# Fitting a nanobody to the loops of ThiS

A site made largely of loops is an awkward chemical problem: exposed backbone groups and mixed charges need partners good enough to replace water. The target here is the sulfur carrier protein ThiS from Neoehrlichia mikurensis. All structures and binding changes below are computed predictions, unconfirmed by measurement.

Target: MEFKCIYKNYSYSIINIIIRGKHLINVKINNNSKTLPLNTTLSEVLDNYNTGISFAVALNNKLVPKAHYEGVYLKDGDVIDIVYPMQGG

Starting nanobody: QVQLQESGGGLVQPGGSLRLSCAASGSTSSIDNMGWYRQVPGKERELVATITSDGVTKFADSARGRFTISRGNAKNTVYLQMNNLKPEDTAVYYCWSMDRGYDRTFTWGQGTQVTVSS

In silico complex, binder last:
């Protein structure tokens, strides 16, 4: 591996980190850290959890009604808890 | 505490235009995002458009290309310009705002009726 290829890769990564840092937010979803684009809505995150089973969502320990999902823009440091009901056999 | 007052609703023919306004009063410096939802009787309230304090906008698919959203200079007034209106746009339109901070305090207006009928 040539030094030029290594430096190019590192330089590209540093530039991407700087650009993404300006346009990115860091959140926790069920205690898992996620990096999301700036202006991501709660609805866009919850699309990844839509399995046909209903769930409840808290944003910063406050329950969020379903009607609000599309209007809630996430911010750096937000904590999102997604809870599914459990059913026994 | 924030209070929202809508205006500009009414009866309009298909293909017509209407401009809704929403003025916020009270603790308006705490407002972050504003937007519009609508509700057809018997259906759930749905998003129409949102605008952030930085001017970033999002639209429901049904509104994209026909509606525009803007905020006034002080950022406590939001406008919805609705063009090429269709009977399906008939609904009560609610202004909505969200405060800055972790608690995400929500405020709704009283609603303004939009009726698109020939």

Numbering is sequential along each chain, with no antibody scheme. Residues are the binder's unless marked as the target's. Each step modifies the running best.

## The charged contacts of CDR2 and CDR1

Step 1 is K58S. Lys58 lies against target Thr41 and Tyr73 and forms a salt bridge with target Glu44. The modelled interface is plausibly less stable afterward. No reliable pose emerges, probably because serine has neither the reach nor the charge for those contacts.

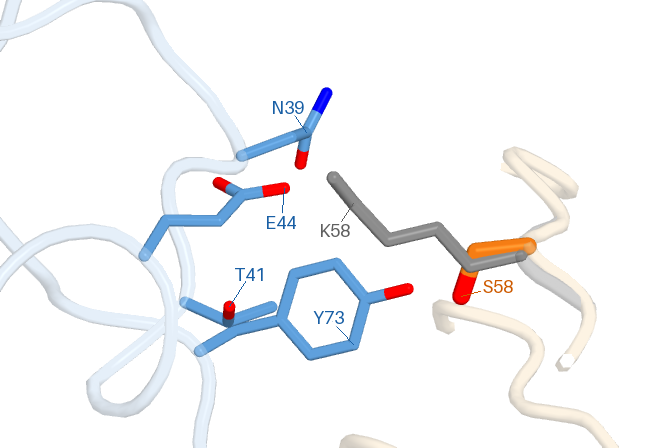
K58S overlaid on the earlier pose near target Glu44 and Tyr73, with the old side chain gray, the new one orange and target residues blue. Each close-up shows one of several predicted models, with close polar atoms joined by dashes; the text goes by what most predictions agree on, which may be fewer bonds.

Step 2, K58A, replaces the same bridging lysine. From what the model says, this likely diminishes binding. The pose is again uncertain, suggesting that a short side chain, polar or not, cannot stand in for lysine.

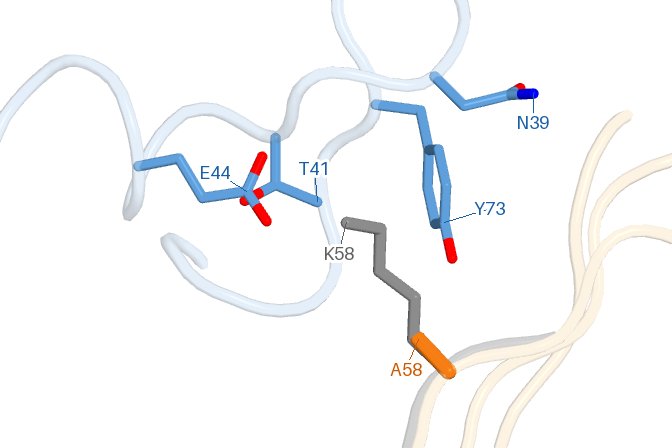
K58A overlaid on the earlier pose near target Thr41, Glu44 and Tyr73.

Step 3 is D32E, where Asp32 pairs with target Lys75. It is predicted to roughly match the running best and is not kept. Glu32 preserves the salt bridge and adds packing, but Arg104 now sits near that same positive lysine, perhaps cancelling any gain.

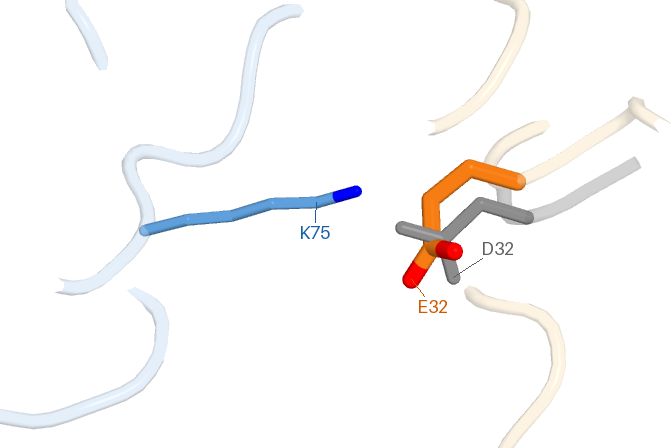
D32E beside target Lys75.

## The loops around target Asn39, Asn60 and Tyr73

Step 4 combines V56A, M98A and Y102N. Val56 grazes target Asn39, Met98 grazes target Tyr73, and Tyr102 rests on target Asn60, hydrogen bonding to it through its own backbone. The computed verdict is a probable improvement, and all three carry forward.

Ala56 and Asn102 keep their predecessors' contacts, while Ala98 has no lasting partner. Asn33 gains a hydrogen bond to the backbone of target Gly71, and Trp96 engages target His68. Less bulk may let the binder settle better, though no single substitution can take the credit.

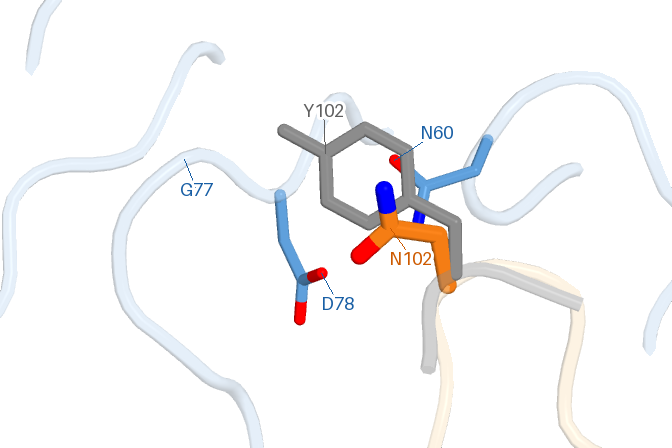
Y102N with target Asn60, Gly77 and Asp78.

Step 5 is T52S, at a threonine resting on target Tyr73. It yields a predicted tighter binder and joins the running best. Ser52 keeps that packing and hydrogen bonds to target Asn39. Nearby, Thr50 trades its side-chain bond to target Tyr73 for one from its backbone and also engages target Gly71. Dropping a methyl group probably lets CDR2 seat more snugly.

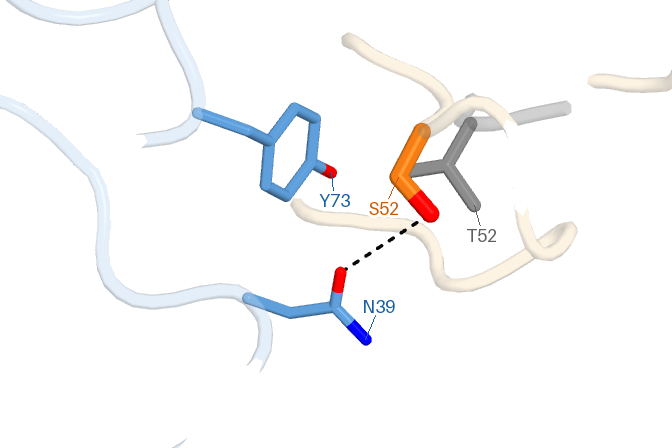
T52S with target Asn39 and Tyr73.

Step 6 brings K58G, N102S and F106W. Lys58 bridges to target Glu44, Asn102 meets target Asn60, and Phe106 lies on target Val64, His68 and Val72. The modelled interface is plausibly far less stable, with no dependable pose. Losing the lysine is already costly in steps 1 and 2, so this says little about tryptophan itself.

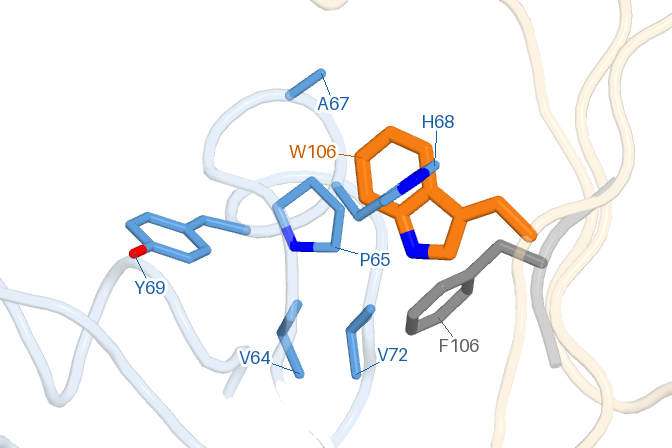
F106W overlaid on the earlier pose near target Val64, His68 and Val72.

Step 7 is S52T, A56V and N102E. Ser52 and Ala56 both contact target Asn39 and Tyr73, while Asn102 holds target Asn60. The model suggests this diminishes binding. Glu102 keeps the backbone bond, but Thr52 loses its bond to target Asn39, Val56 loses its bond to target Tyr73, and Thr50 reverts to its earlier contacts. Undoing step 5 may explain much of the loss.

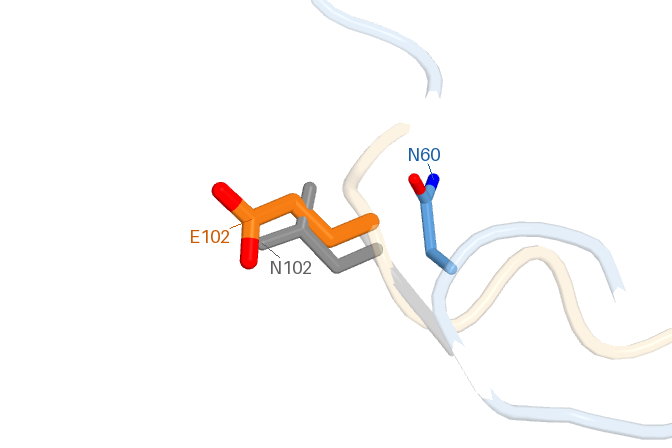
N102E beside target Asn60.

## The face along target His68 to Tyr73

Step 8 combines D32G, T105P and F106L. Asp32 pairs with target Lys75, Thr105 hydrogen bonds to target Lys62, and Phe106 covers target Val64, His68 and Val72. This set is predicted to fall far below the running best, and no trustworthy pose results. A charge, a hydroxyl and an aromatic ring vanish together, so the blame cannot be divided.

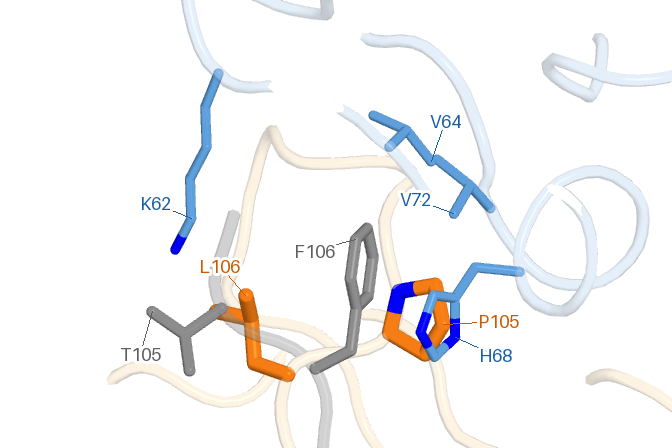
F106L and T105P overlaid on the earlier pose near target Lys62, Val64, His68 and Val72.

Step 9 is T50V. Thr50 packs against target Gly71 and Tyr73 and hydrogen bonds to both. The prediction is a probable impairment, and a large one. The binder adopts a different pose, with Val50 on target Met86. Valine is nearly threonine's shape, which points to the hydroxyl as the missing ingredient.

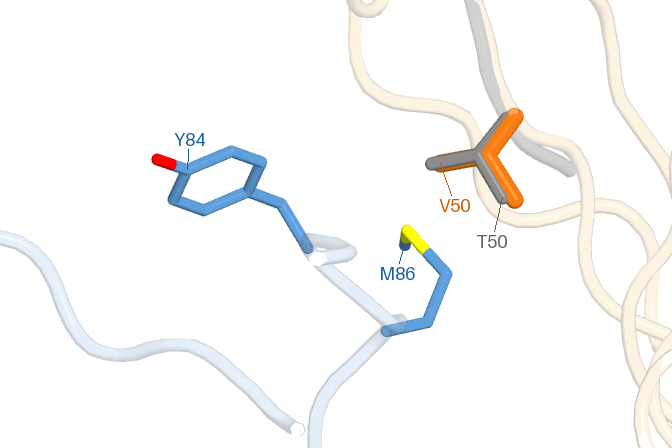
T50V near target Tyr84 and Met86, with the old binder overlaid on the new pose.

Step 10 is W96Y. Trp96 hydrogen bonds to target His68 and also touches target Gly71 and Val72. The substitution gives a binder expected to hold more tightly, and it carries forward. Tyr96 bonds to the backbone of target Gly71, while Thr50 lets go of that residue. Phe106 trades target Val64 for Gly71, and Arg104 reaches target Val72. Glycine leaves its backbone accessible, which probably suits a slimmer ring tipped with a hydroxyl.

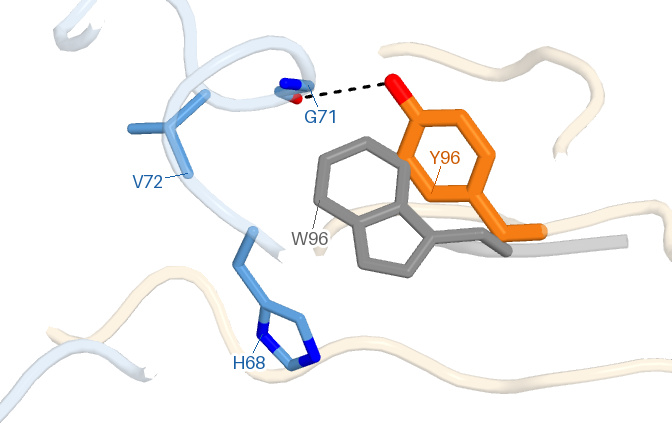
W96Y with target His68, Gly71 and Val72.

Step 11, F106A, removes the ring lying across target His68, Gly71 and Val72. The computed interface is plausibly much less stable. The binder cannot be placed with confidence, presumably because a methyl group covers too little of this patch.

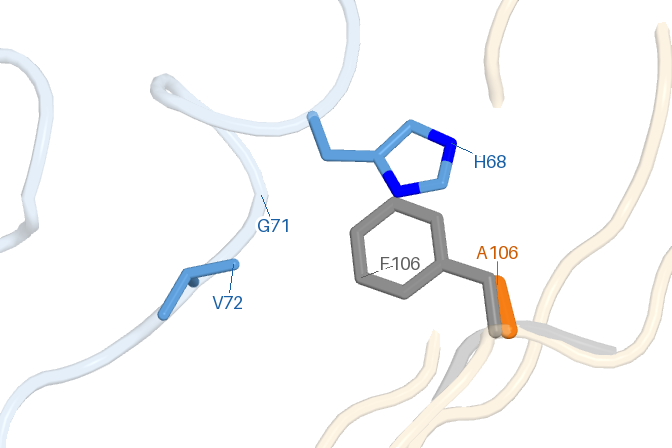
F106A overlaid on the earlier pose near target His68, Gly71 and Val72.

## CDR2 and the CDR3 contacts near target Asp78

Step 12 is I51R, D54L and N102Q. Ile51 brushes target Tyr73, Asp54 hydrogen bonds to target Asn39, and Asn102 meets target Asn60. According to the model, binding is likely unchanged, and the set is not kept. Arg51 stays marginal and Gln102 retains the backbone bond. Leu54 swaps a hydrogen bond for packing on target Leu38, possibly an even trade.

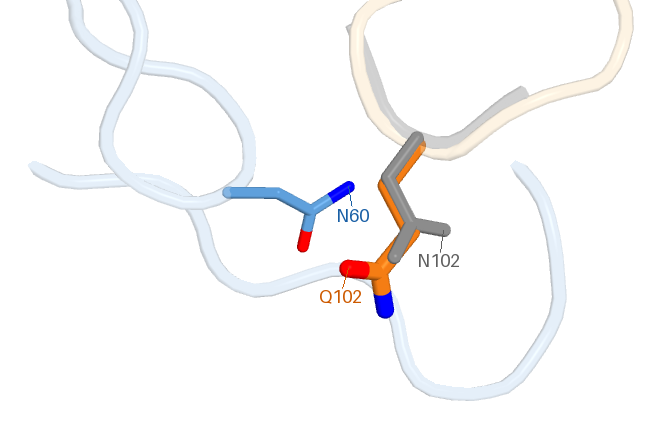
N102Q beside target Asn60.

Step 13 combines D54S, A56V and N102Y. Asp54 and Ala56 contact target Asn39, Ala56 also bonds to target Tyr73, and Asn102 holds target Asn60. The set is predicted to underperform the running best by a wide margin, leaving no credible pose. Val56 and Tyr102 both occur in the starting design, and the contacts do not explain so large a drop.

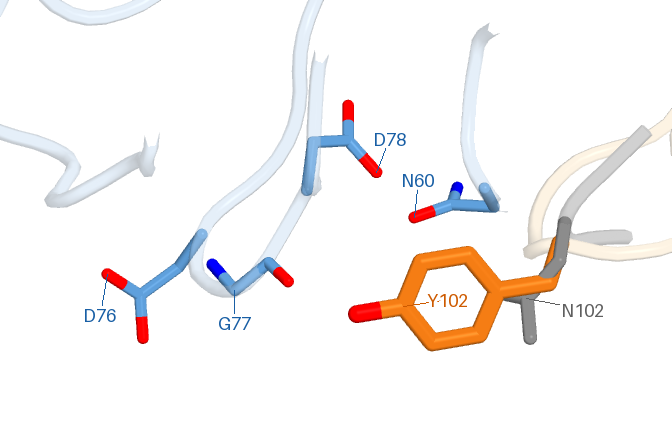
N102Y overlaid on the earlier pose near target Asn60, Asp76 and Asp78.

Step 14 is S52I, K58R and R104H. Ser52 bonds to target Asn39 and Tyr73, Lys58 pairs with target Glu44, and Arg104 pairs with target Asp78 while bonding to the backbone of target Tyr73. The computed result is a probable severe impairment.

Arg58 reproduces lysine's contacts. Ile52, however, only packs, and Thr50 and Ala56 lose their backbone bonds to target Tyr73. His104 keeps just a hydrogen bond to target Asp78 in place of the salt bridge. Positions 52 and 104 are the likelier causes, though neither is isolated here.

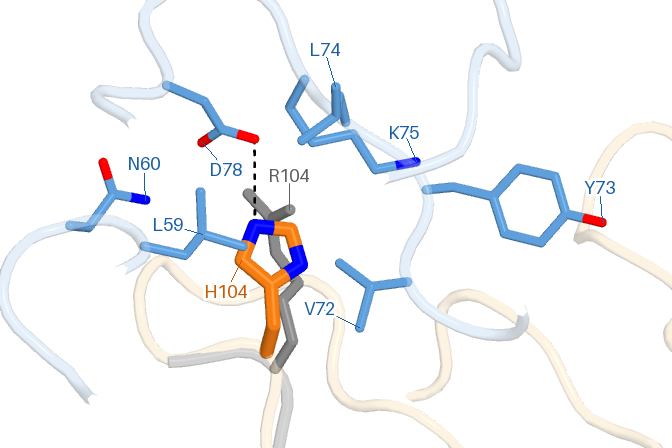
R104H with target Leu59, Tyr73, Lys75 and Asp78.

Step 15, S52M, replaces the serine bonded to target Asn39 and Tyr73. It yields a predicted looser binder. Met52 still touches that tyrosine but makes neither bond, and Thr50 and Ala56 again lose theirs. The longer side chain probably props CDR2 away from the target.

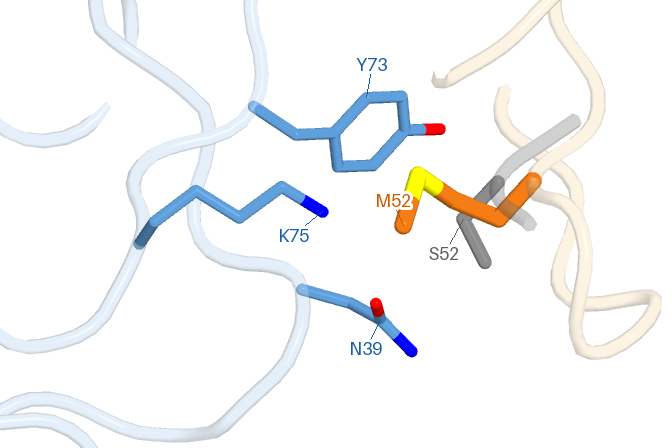
S52M with target Asn39, Tyr73 and Lys75.

Step 16 is S52W, at the same serine between target Asn39 and Tyr73. The modelled interface is plausibly far less stable. No convincing pose is found, consistent with too little room for an indole.

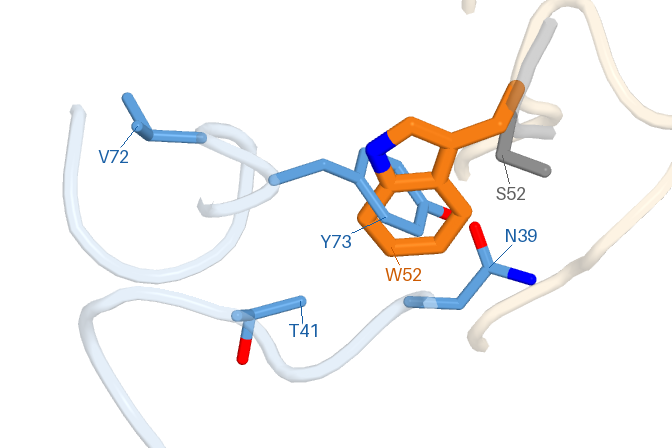
S52W overlaid on the earlier pose near target Asn39, Val72 and Tyr73.

## What the target wants

The best design overall comes from step 10 and carries T52S, V56A, W96Y, M98A and Y102N. It is predicted to bind far better than the start, with a confidently modelled interface.

Final nanobody: QVQLQESGGGLVQPGGSLRLSCAASGSTSSIDNMGWYRQVPGKERELVATISSDGATKFADSARGRFTISRGNAKNTVYLQMNNLKPEDTAVYYCYSADRGNDRTFTWGQGTQVTVSS

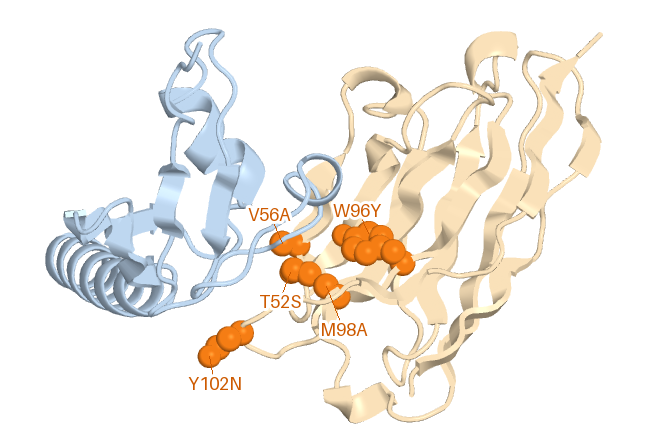
The final complex, with the target pale blue, the binder pale orange and side chains changed from the start as orange spheres.

The predictions favor a close, polar fit around target Tyr73, with a hydroxyl at binder position 50 and a small serine at 52. Target Gly71 suits Tyr96 as a backbone partner, alongside Asn33 and Tyr37, while Phe106 covers the adjoining patch.

Around this core, the models favor complementary charges: a long cation at 58 for target Glu44, Arg104 for target Asp78, and either acid at 32 for target Lys75. Position 102 bonds through its backbone and looks less particular, while the case for alanine at 56 and 98 rests on combined substitutions.

The predictions argue against adding bulk at 52, removing the hydroxyl at 50, and cutting 58 or 106 down to a short side chain.